# Shaping a minibinder against a Leptospira OmpA-like domain

The target is an OmpA-like domain-containing protein from Leptospira, and the sequence here may be just one domain of it. Its site spans the face of a beta sheet, a neighboring loop and a short helix, mixing nonpolar and charged side chains.

Target sequence: MVESVVYFQAGESKLEHQQILKLKEWMSPFLNQNLDSVLLVGSADRSGNLAKNRKLVKERIQNIRQVLLSLGIDSQVLQSESLEPIFGRTAEERKLFRSVGIKLSISE

The binder has 90 residues and meets this site mainly through its third and fourth helices.

Starting design: DKKKKIIQLLKKLPKVKDFDDLKDFRDDLIDLLKDFIDDEEDKEELLDVLEEIFDQAVKKIEEKGDKDTLFMYFRMIKNVVKDYIKKEEQ

Modelled complex:
């Protein structure tokens, strides 16, 4: 099982340039393999407006998806899921919850 | 030593495959954390956030049979606990 996670700042869904480069670098060794699926799981901290947080989750997922498509990953293997926002009591927890997880399923 | 037991338990997360495994892991983790944490406010705050993460993970298993998102909940549990331990060491 191959997994990674991308973190976001409060209220943001954009990837910074260095995050895009690191995601592409991490993905590179898998582009020539038989990817059965690429699952994106988005999350947000629940501070503030719930509808806005749910929108942020979807935007974060979409931005990661676009980077993966730009690498030539077939849209048919890309899957996404949104988690319900989670209330973080500390800044560290909130940062942890502002994220998109990526899970690769690869055929032998 | 108590810290080592917690870290060792966290290494078992990849082996959690079903509802019974998840319940057993949650119970074990909560017991170890209650024994490890002296400050009552810290204990309450940490256990509250962990309980929410566990509750969401349980709902995904029970209502939809969807185990694919568990890796994200497990990463959150692991990192919340490890961040607390690291904070206490400093």
């Amino acid at each position: 099982m191959v997994e990674s996670v991308v973190y976001f700042q409060a209220g943001e869904s954009k990837l910074e340039h260095q995050q895009i480069l690191k995601l592409k670098e991490w993905m590179s060794p898998f582009l020539n393999q038989n990817l059965d699926s690429v699952l994106l799981v988005g999350s947000a901290d629940r501070s503030g407006n719930l509808a806005k947080n749910r929108k942020l989750v979807k935007e974060r997922i979409q931005n990661i998806r676009q980077v993966l498509l730009s690498l030539g990953i077939d849209s048919q293997v890309l899957q996404s899921e949104s988690l319900e926002p989670i209330f973080g009591r500390t800044a560290e927890e909130r940062k942890l919850f502002r994220s998109v997880g990526i899970k690769l399923s690869i055929s032998e | 030593d108590k810290k080592k037991k917690i870290i060792q338990l966290l290494k078992k997360l990849p082996k959690v495959k079903d509802f019974d495994d998840l319940k057993d892991f949650r119970d074990d983790l909560i017991d170890l954390l209650k024994d490890f944490i002296d400050d009552e406010e810290d204990k309450e705050e940490l256990l509250d956030v962990l309980e929410e993460i566990f509750d969401q993970a349980v709902k995904k298993i029970e209502e939809k049979g969807d185990k694919d998102t568990l890796f994200m909940y497990f990463r959150m549990i692991k990192n919340v606990v490890k961040d607390y331990i690291k904070k206490e060491e400093q």

All structures here are generated by a model, and every binding effect is predicted from them rather than measured. Each round makes replacements in the current lead, the best design so far.

## Round 1

Q: Binder Gln56 rests against target Glu84, and binder Met76 against target Ile86 and Phe97. Do Q56R and M76A together cost us anything in binding?

A: Yes, the predicted loss is large. No reliable bound structure emerges, so there are no new contacts to read. Alanine may leave a hollow at the interface, but either replacement could be responsible.

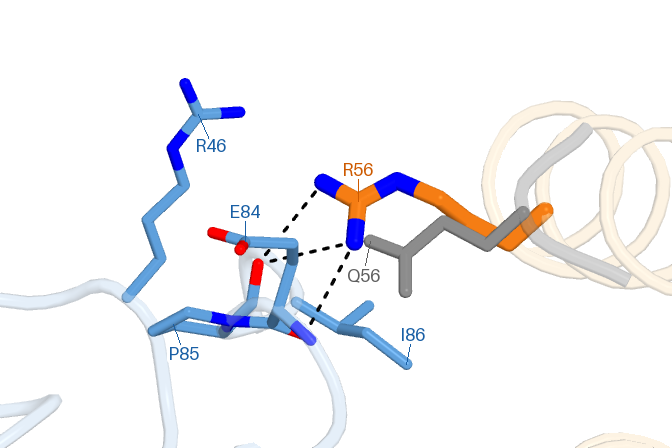
Q56R is shown near target Glu84, Pro85 and Ile86, with the old side chain gray, the new one orange and target residues blue. Throughout, dashed lines are the polar contacts of just the one model drawn; only those that persist from model to model count as bonds in the text.

## Round 2

Q: Binder Asp48 pairs with target Arg89, binder Met76 covers target Ile86 and Phe97, and binder Glu89 has no lasting contact. Can we order D48E, M76Q and E89K without worrying about losing binding?

A: No, predicted binding drops. Glu48 keeps the salt bridge and Lys89 finds no partner. Gln76 hydrogen-bonds to target Ser43 and stays on Phe97 but leaves Ile86. That lost packing may matter, though this round cannot single out glutamine.

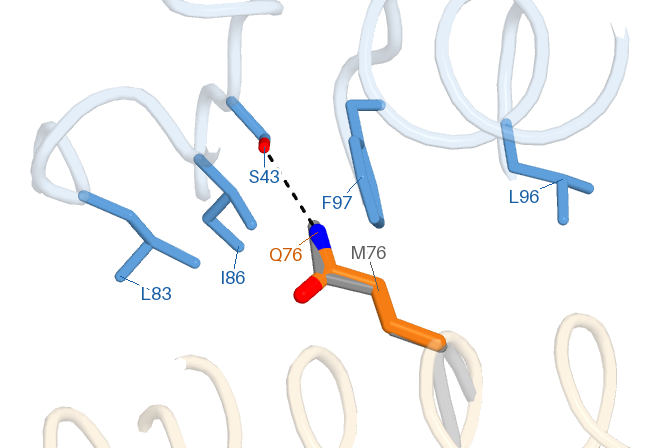
M76Q is shown with target Ser43, Ile86 and Phe97.

## Round 3

Q: Binder Val80 sits against Leu96 and Phe97 on the target's helix. Would you classify binding after V80K as increased, decreased or unchanged?

A: Decreased, by prediction. Lys80 trades those contacts for a salt bridge with target Glu93, and binder Glu45 leaves target Arg89. The charge pair probably cannot repay the lost nonpolar packing.

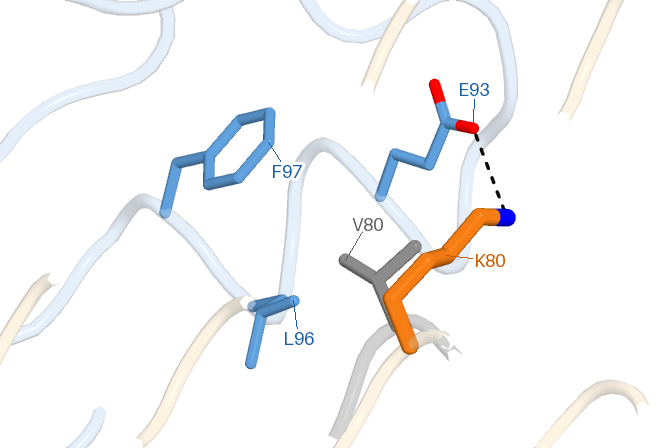
V80K is shown with target Glu93, Leu96 and Phe97.

## Round 4

Q: Asp66, in a binder loop, lies near the like-charged target Glu81. Is the effect of D66Y on affinity positive, negative or null?

A: Essentially null in the model, so we keep the starting design. Tyr66 makes no stable contact, and binder Thr69 loses touch with target Leu83. The repulsion may be mild, as it often is where water screens charges.

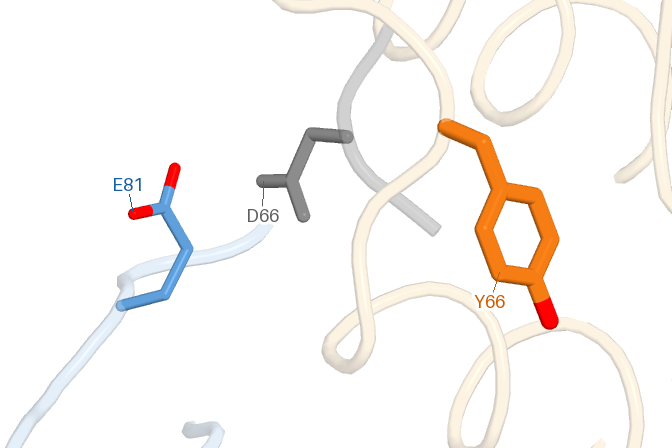
D66Y is shown with target Glu81.

## Round 5

Q: Binder Gln56 and Tyr73 lean on the target's loop, at Glu84 and Leu83 respectively. If a variant with Q56L and Y73K were built, would it beat the current lead?

A: Probably not; it is predicted to fall far short. The model cannot place this binder with confidence. Losing the aromatic ring or the polar amide could be the cause, but no contacts are available to decide.

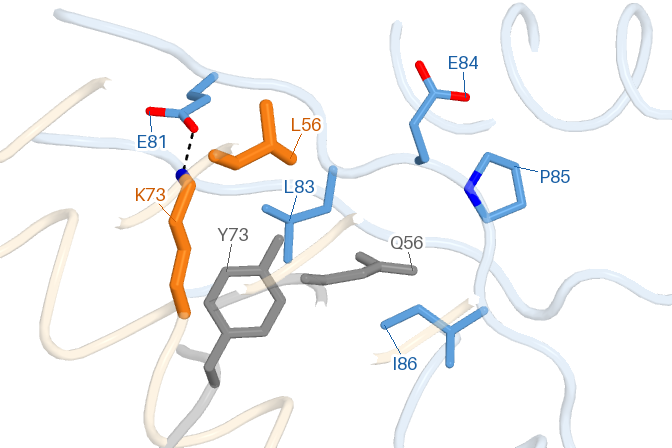
Y73K and Q56L are shown with target Leu83, Glu84 and Ile86.

## Round 6

Q: Binder Ile53 touches target Ile86 and Phe97, while binder Phe71 lies across the target's sheet at Glu3, Val41, Gly101, Ile102 and Lys103. Do I53G and F71E cost us any binding?

A: Yes, computed binding falls steeply, and no dependable complex appears. Glycine removes a side chain and tends to loosen helices, while glutamate puts charge on a largely nonpolar patch. Either could plausibly do the damage.

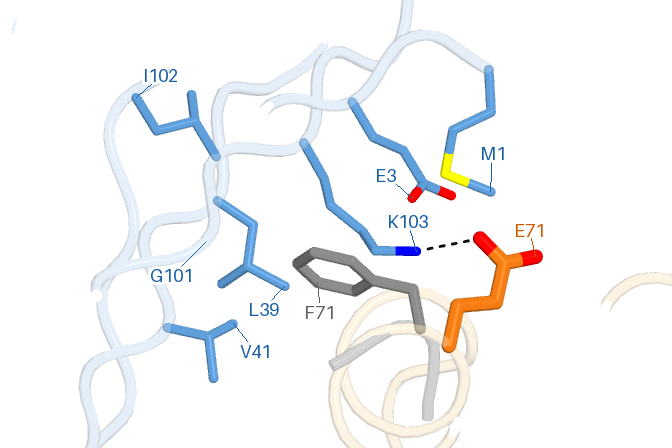
F71E is shown with target Glu3, Val41, Gly101 and Lys103.

## Round 7

Q: Binder Val49, on helix 3, nestles against target Glu93 and Phe97. Can we order V49K without fear of losing binding?

A: No, binding is expected to drop. Lys49 keeps both contacts and hydrogen-bonds to the backbone of target Phe87. However, binder Ile53 loses target Ile86, and binder Val80 loses target Phe97, suggesting that the long side chain unseats its neighbors.

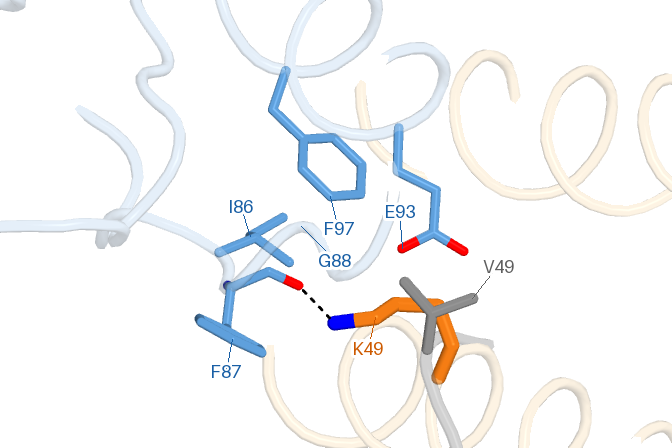
V49K is shown with target Phe87, Glu93 and Phe97.

## Round 8

Q: Binder Lys60 forms a salt bridge with target Glu81, and binder Phe71 covers the sheet. Do K60H and F71D leave binding increased, decreased or unchanged?

A: Greatly decreased, by prediction, with no trustworthy bound arrangement. Both variants with an acid at binder position 71 fare badly, which hints that the ring matters, although each carries a second replacement.

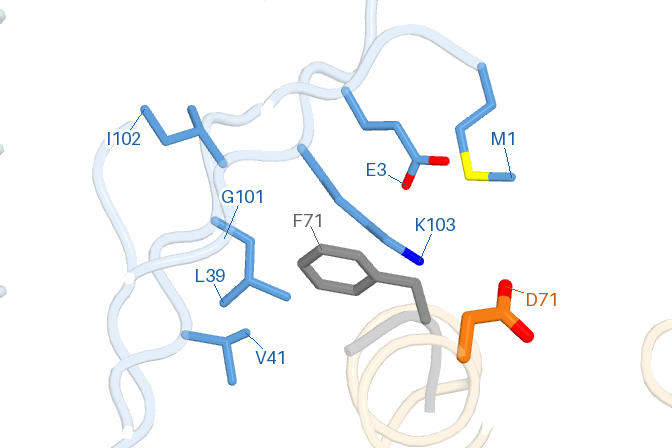
F71D is shown with target Glu3, Val41, Gly101 and Lys103.

## Round 9

Q: Binder Asp83, late in helix 4, has no regular partner on the target. Is the effect of D83L on affinity positive, negative or null?

A: Positive in the model, and this becomes the current lead. The binder's new leucine lies against target Glu92, Glu93 and Leu96. Binder Lys64 and Arg75 gain salt bridges to target Glu81 and Glu3 respectively, and binder Tyr84 hydrogen-bonds to target Glu93, which binder Val49 no longer touches. Leucine probably helps by adding packing while removing a negative charge near two glutamates.

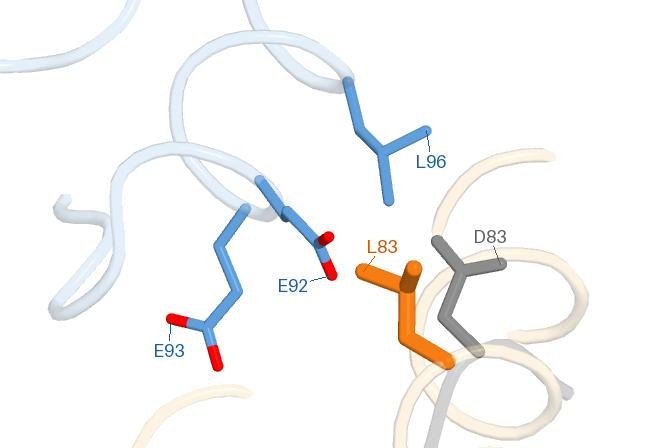
D83L is shown with target Glu92, Glu93 and Leu96.

## Round 10

Q: Binder Glu52 pairs with target Arg46, touches Ile86 and hydrogen-bonds to the Phe87 backbone. In the binder's loops, Ile37 has no stable contact and Asp66 sits near target Glu81. Would a variant built with I37F, E52D and D66K beat the current lead?

A: Probably not; they are predicted to be about even, so the lead stays. Phe37 finds no partner, and Asp52 only grazes the target. Lys66 gains a salt bridge to target Glu81 as binder Lys64 loses its own, and binder Leu83 leaves target Leu96. Gains and losses may cancel.

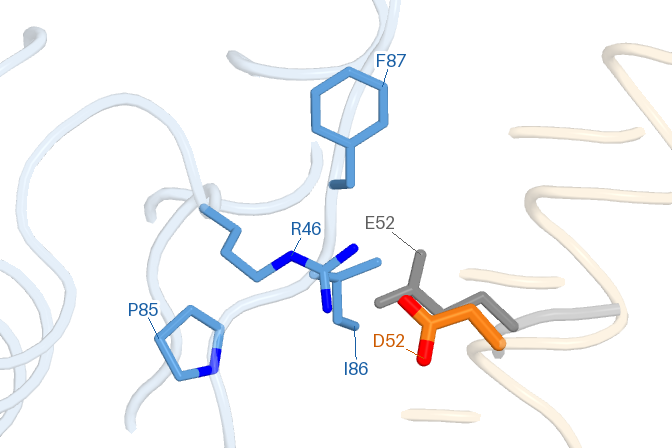
E52D is shown with target Arg46, Ile86 and Phe87.

## Round 11

Q: Binder Val49 touches target Phe97, binder Tyr73 touches target Leu83, and binder Met76 covers target Ile86 and Phe97. Do V49T, Y73R and M76Q cost us anything?

A: No, predicted binding improves, and all three enter the current lead. Thr49 hydrogen-bonds to target Arg89 and Glu93 while keeping Phe97. Arg73 lies along target Leu83 and Ile86 and bonds to the Glu84 backbone. Gln76 bonds to target Ser43 and touches Phe97. The salt bridge to target Arg89 passes from binder Asp48 to Glu52.

Recall that M76Q was part of a loss in round 2. Here Arg73 may cover the nonpolar surface that glutamine vacates, but the credit belongs to the combination.

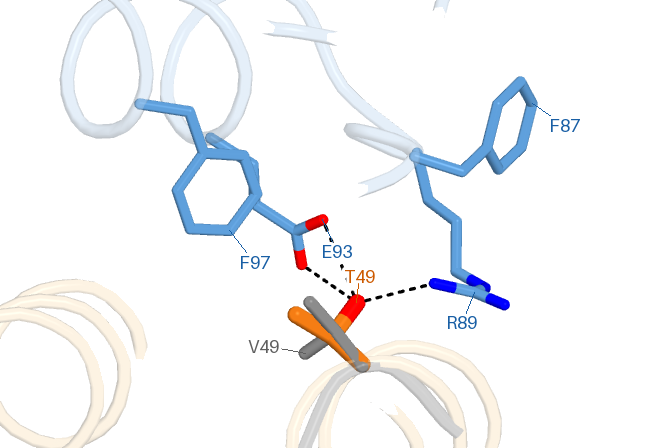
V49T is shown with target Arg89, Glu93 and Phe97.

## Round 12

Q: Binder Ile53 fits against target Ile86 and Phe97. Can we order I53F without worrying about binding?

A: No, expect a large drop. Phe53 touches the same residues and binder Glu45 regains target Arg89, but binder Thr49 loses its hold on target Glu93 and Phe97. The ring appears too bulky, displacing the residue one helical turn away.

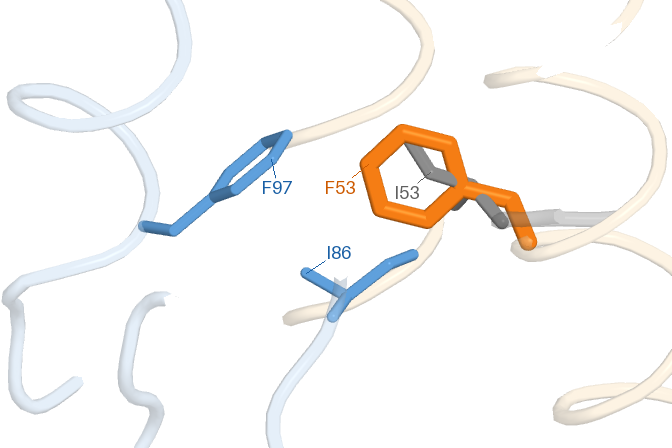
I53F is shown with target Ile86 and Phe97.

## Round 13

Q: Binder Glu45 brushes target Arg89, binder Thr69 touches target Val41 and Glu81, and binder Tyr84 rests on and hydrogen-bonds to target Glu93. How would you classify binding after E45Y, T69R and Y84H: increased, decreased or unchanged?

A: Decreased, as computed. Tyr45 settles on target Arg89. Arg69 leaves target Val41 but reaches Leu39, bonds to Gln79 and pairs with Glu81. His84 keeps only the hydrogen bond. Binder Asp68 gains a salt bridge to target Lys103, while binder Asn79 loses its bond to target Tyr7. These mixed changes do not clearly explain the decline.

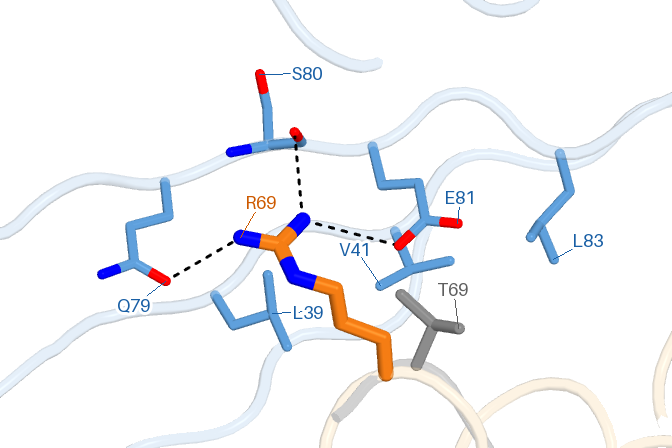
T69R is shown with target Leu39, Val41, Gln79 and Glu81.

## Round 14

Q: Binder Ile53 touches target Ile86 and shares target Phe97 with binder Val80. Is the effect of I53M with V80Y on affinity positive, negative or null?

A: Strongly negative in the model. Met53 keeps both partners, and Tyr80 spreads over target Glu93, Leu96 and Phe97. Binder Glu45 gains a salt bridge to target Arg89, but binder Thr49 loses its hydrogen bonds to target Arg89 and Glu93. As in round 12, added bulk may disturb the nearby fit.

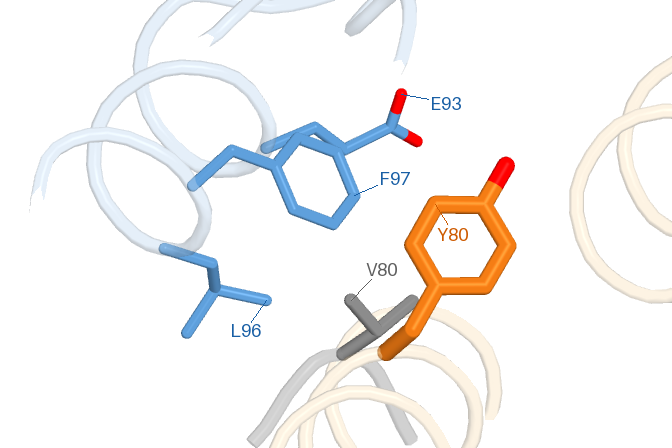
V80Y is shown with target Glu93, Leu96 and Phe97.

## Round 15

Q: Binder Gln8 and Asp21, on helices 1 and 2, make no sustained contact with the target. If built, would a variant with Q8E and D21E beat the current lead?

A: Probably not; predicted binding is about equal, and neither is kept. Neither glutamate engages the target, which likely explains the tie.

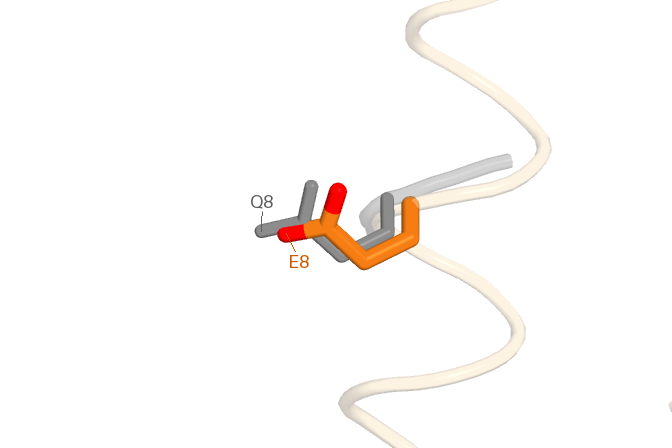
Q8E is shown, with no target residue near enough to draw.

## Round 16

Q: Binder Glu52 pairs with target Arg46 and Arg89 and contacts Ile86 and the Phe87 backbone. Binder Met72 touches target Val41, Leu83 and Ser99 through Gly101. Do E52D and M72L cost us any binding?

A: No, the prediction is a gain, and both join the current lead. Asp52 retains target Ile86 and Arg89, while Leu72 sits on target Val5 and Val41. Binder Gln56 and Arg73 gain hydrogen bonds to the target's Glu84 backbone and Ser43 respectively, though binder Asn79 loses its bond to target Tyr7. The shorter side chains may let their neighbors settle better, but neither replacement is tested alone.

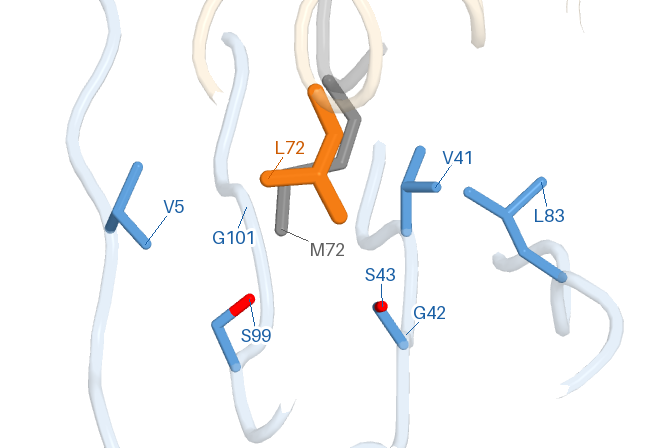
M72L is shown with target Val5, Val41 and Leu83.

## Round 17

Q: Binder Thr49 bonds to target Arg89 and Glu93, binder Leu72 covers target Val5 and Val41, and binder Asn79 touches target Leu96. Can we safely order T49K, L72Q and N79L?

A: No, modelled binding falls sharply. Lys49 pairs with target Glu93 and bonds to the Phe87 backbone. Gln72 bonds to target Ser99 and the Val41 backbone, and Leu79 stays on target Leu96. Meanwhile binder Asp48 and Asp52 lose target Arg89, and binder Leu83 loses target Leu96. Lysine may again unseat its neighbors, as in round 7, though the other replacements could contribute.

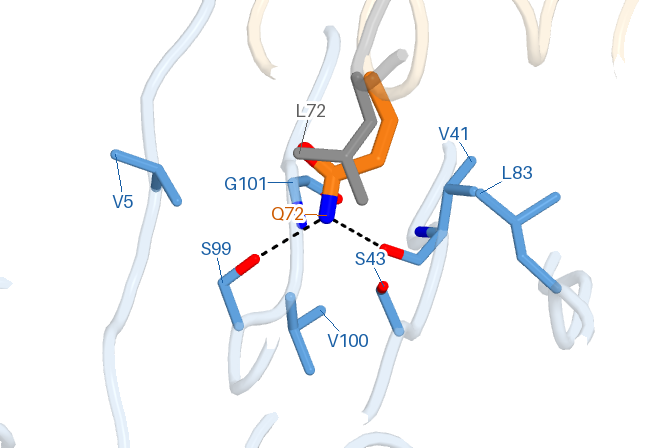
L72Q is shown with target Val5, Val41 and Ser99.

## Round 18

Q: Binder Asp52 touches target Ile86 and forms a salt bridge with Arg89. Does D52T leave binding increased, decreased or unchanged?

A: Decreased, by prediction. Thr52 keeps target Ile86 but cannot form the salt bridge. Binder Thr49 and Gln56 also lose hydrogen bonds to target Arg89 and Glu84 respectively. The negative charge probably helps hold helix 3 against the target's loop.

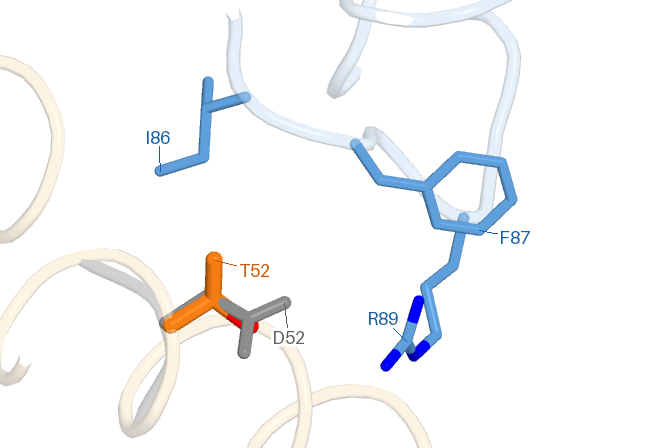
D52T is shown with target Ile86, Phe87 and Arg89.

## Round 19

Q: Binder Glu45 only skims target Arg89, Thr90 and Glu93, and binder Asp68 hardly reaches target Leu39 and Lys103. Is the effect of E45Q with D68E on affinity positive, negative or null?

A: About null, as computed, so the current lead stands. Gln45 remains marginal, while Glu68 forms a salt bridge with target Lys103. A charge pair at the rim may add little.

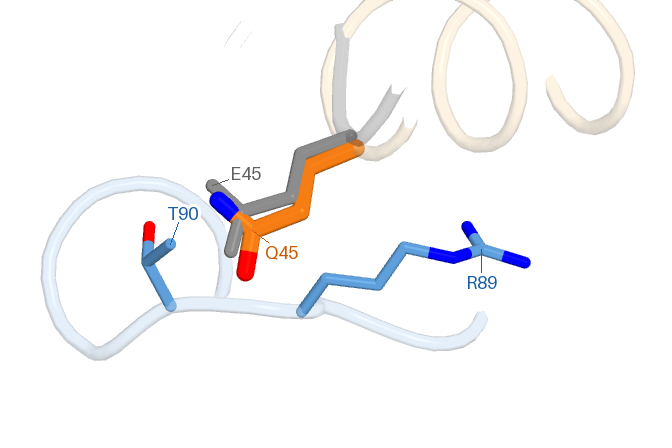
E45Q is shown with target Arg89 and Thr90.

## What this target wants

The best design comes from round 16. It carries V49T, E52D, M72L, Y73R, M76Q and D83L, has a confidently modelled interface, and is predicted to bind far better than the start.

Final design: DKKKKIIQLLKKLPKVKDFDDLKDFRDDLIDLLKDFIDDEEDKEELLDTLEDIFDQAVKKIEEKGDKDTLFLRFRQIKNVVKLYIKKEEQ

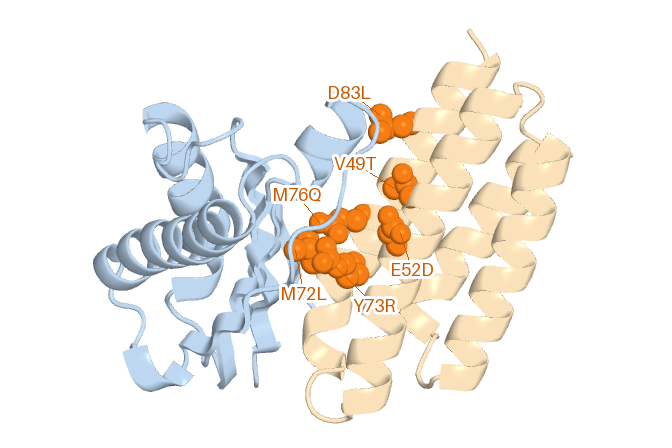
The final complex is shown with the target pale blue, the binder pale orange and the side chains that differ from the start as orange spheres.

The predictions favor nonpolar cover in two places. Over the target's sheet, around Val5, Val41 and Gly101, the binder offers aromatic Phe71 and aliphatic Leu72. Over target Ile86, Leu96 and Phe97, it offers branched Ile53 and Val80, extended by binder Leu83, the one predicted gain traced to a single replacement.

Around that packing, they favor polar groups of suitable reach: a small hydroxyl at binder position 49 for target Arg89 and Glu93, an acid at 52 for target Arg89, and binder Arg73 and Gln76 for target Ser43. The replacements at these positions arrive in combinations, so their individual worth is less certain.

The predictions argue against lysine at binder positions 49 and 80, extra bulk at 53 and removing the charge at 52. Acids at 71 also look unfavorable, though they are tested only alongside other replacements. Adjusting charges at rim positions 66 and 68 seems to offer little. Above all, they favor replacements that preserve their neighbors' fit, since a new contact often comes at the price of an existing one.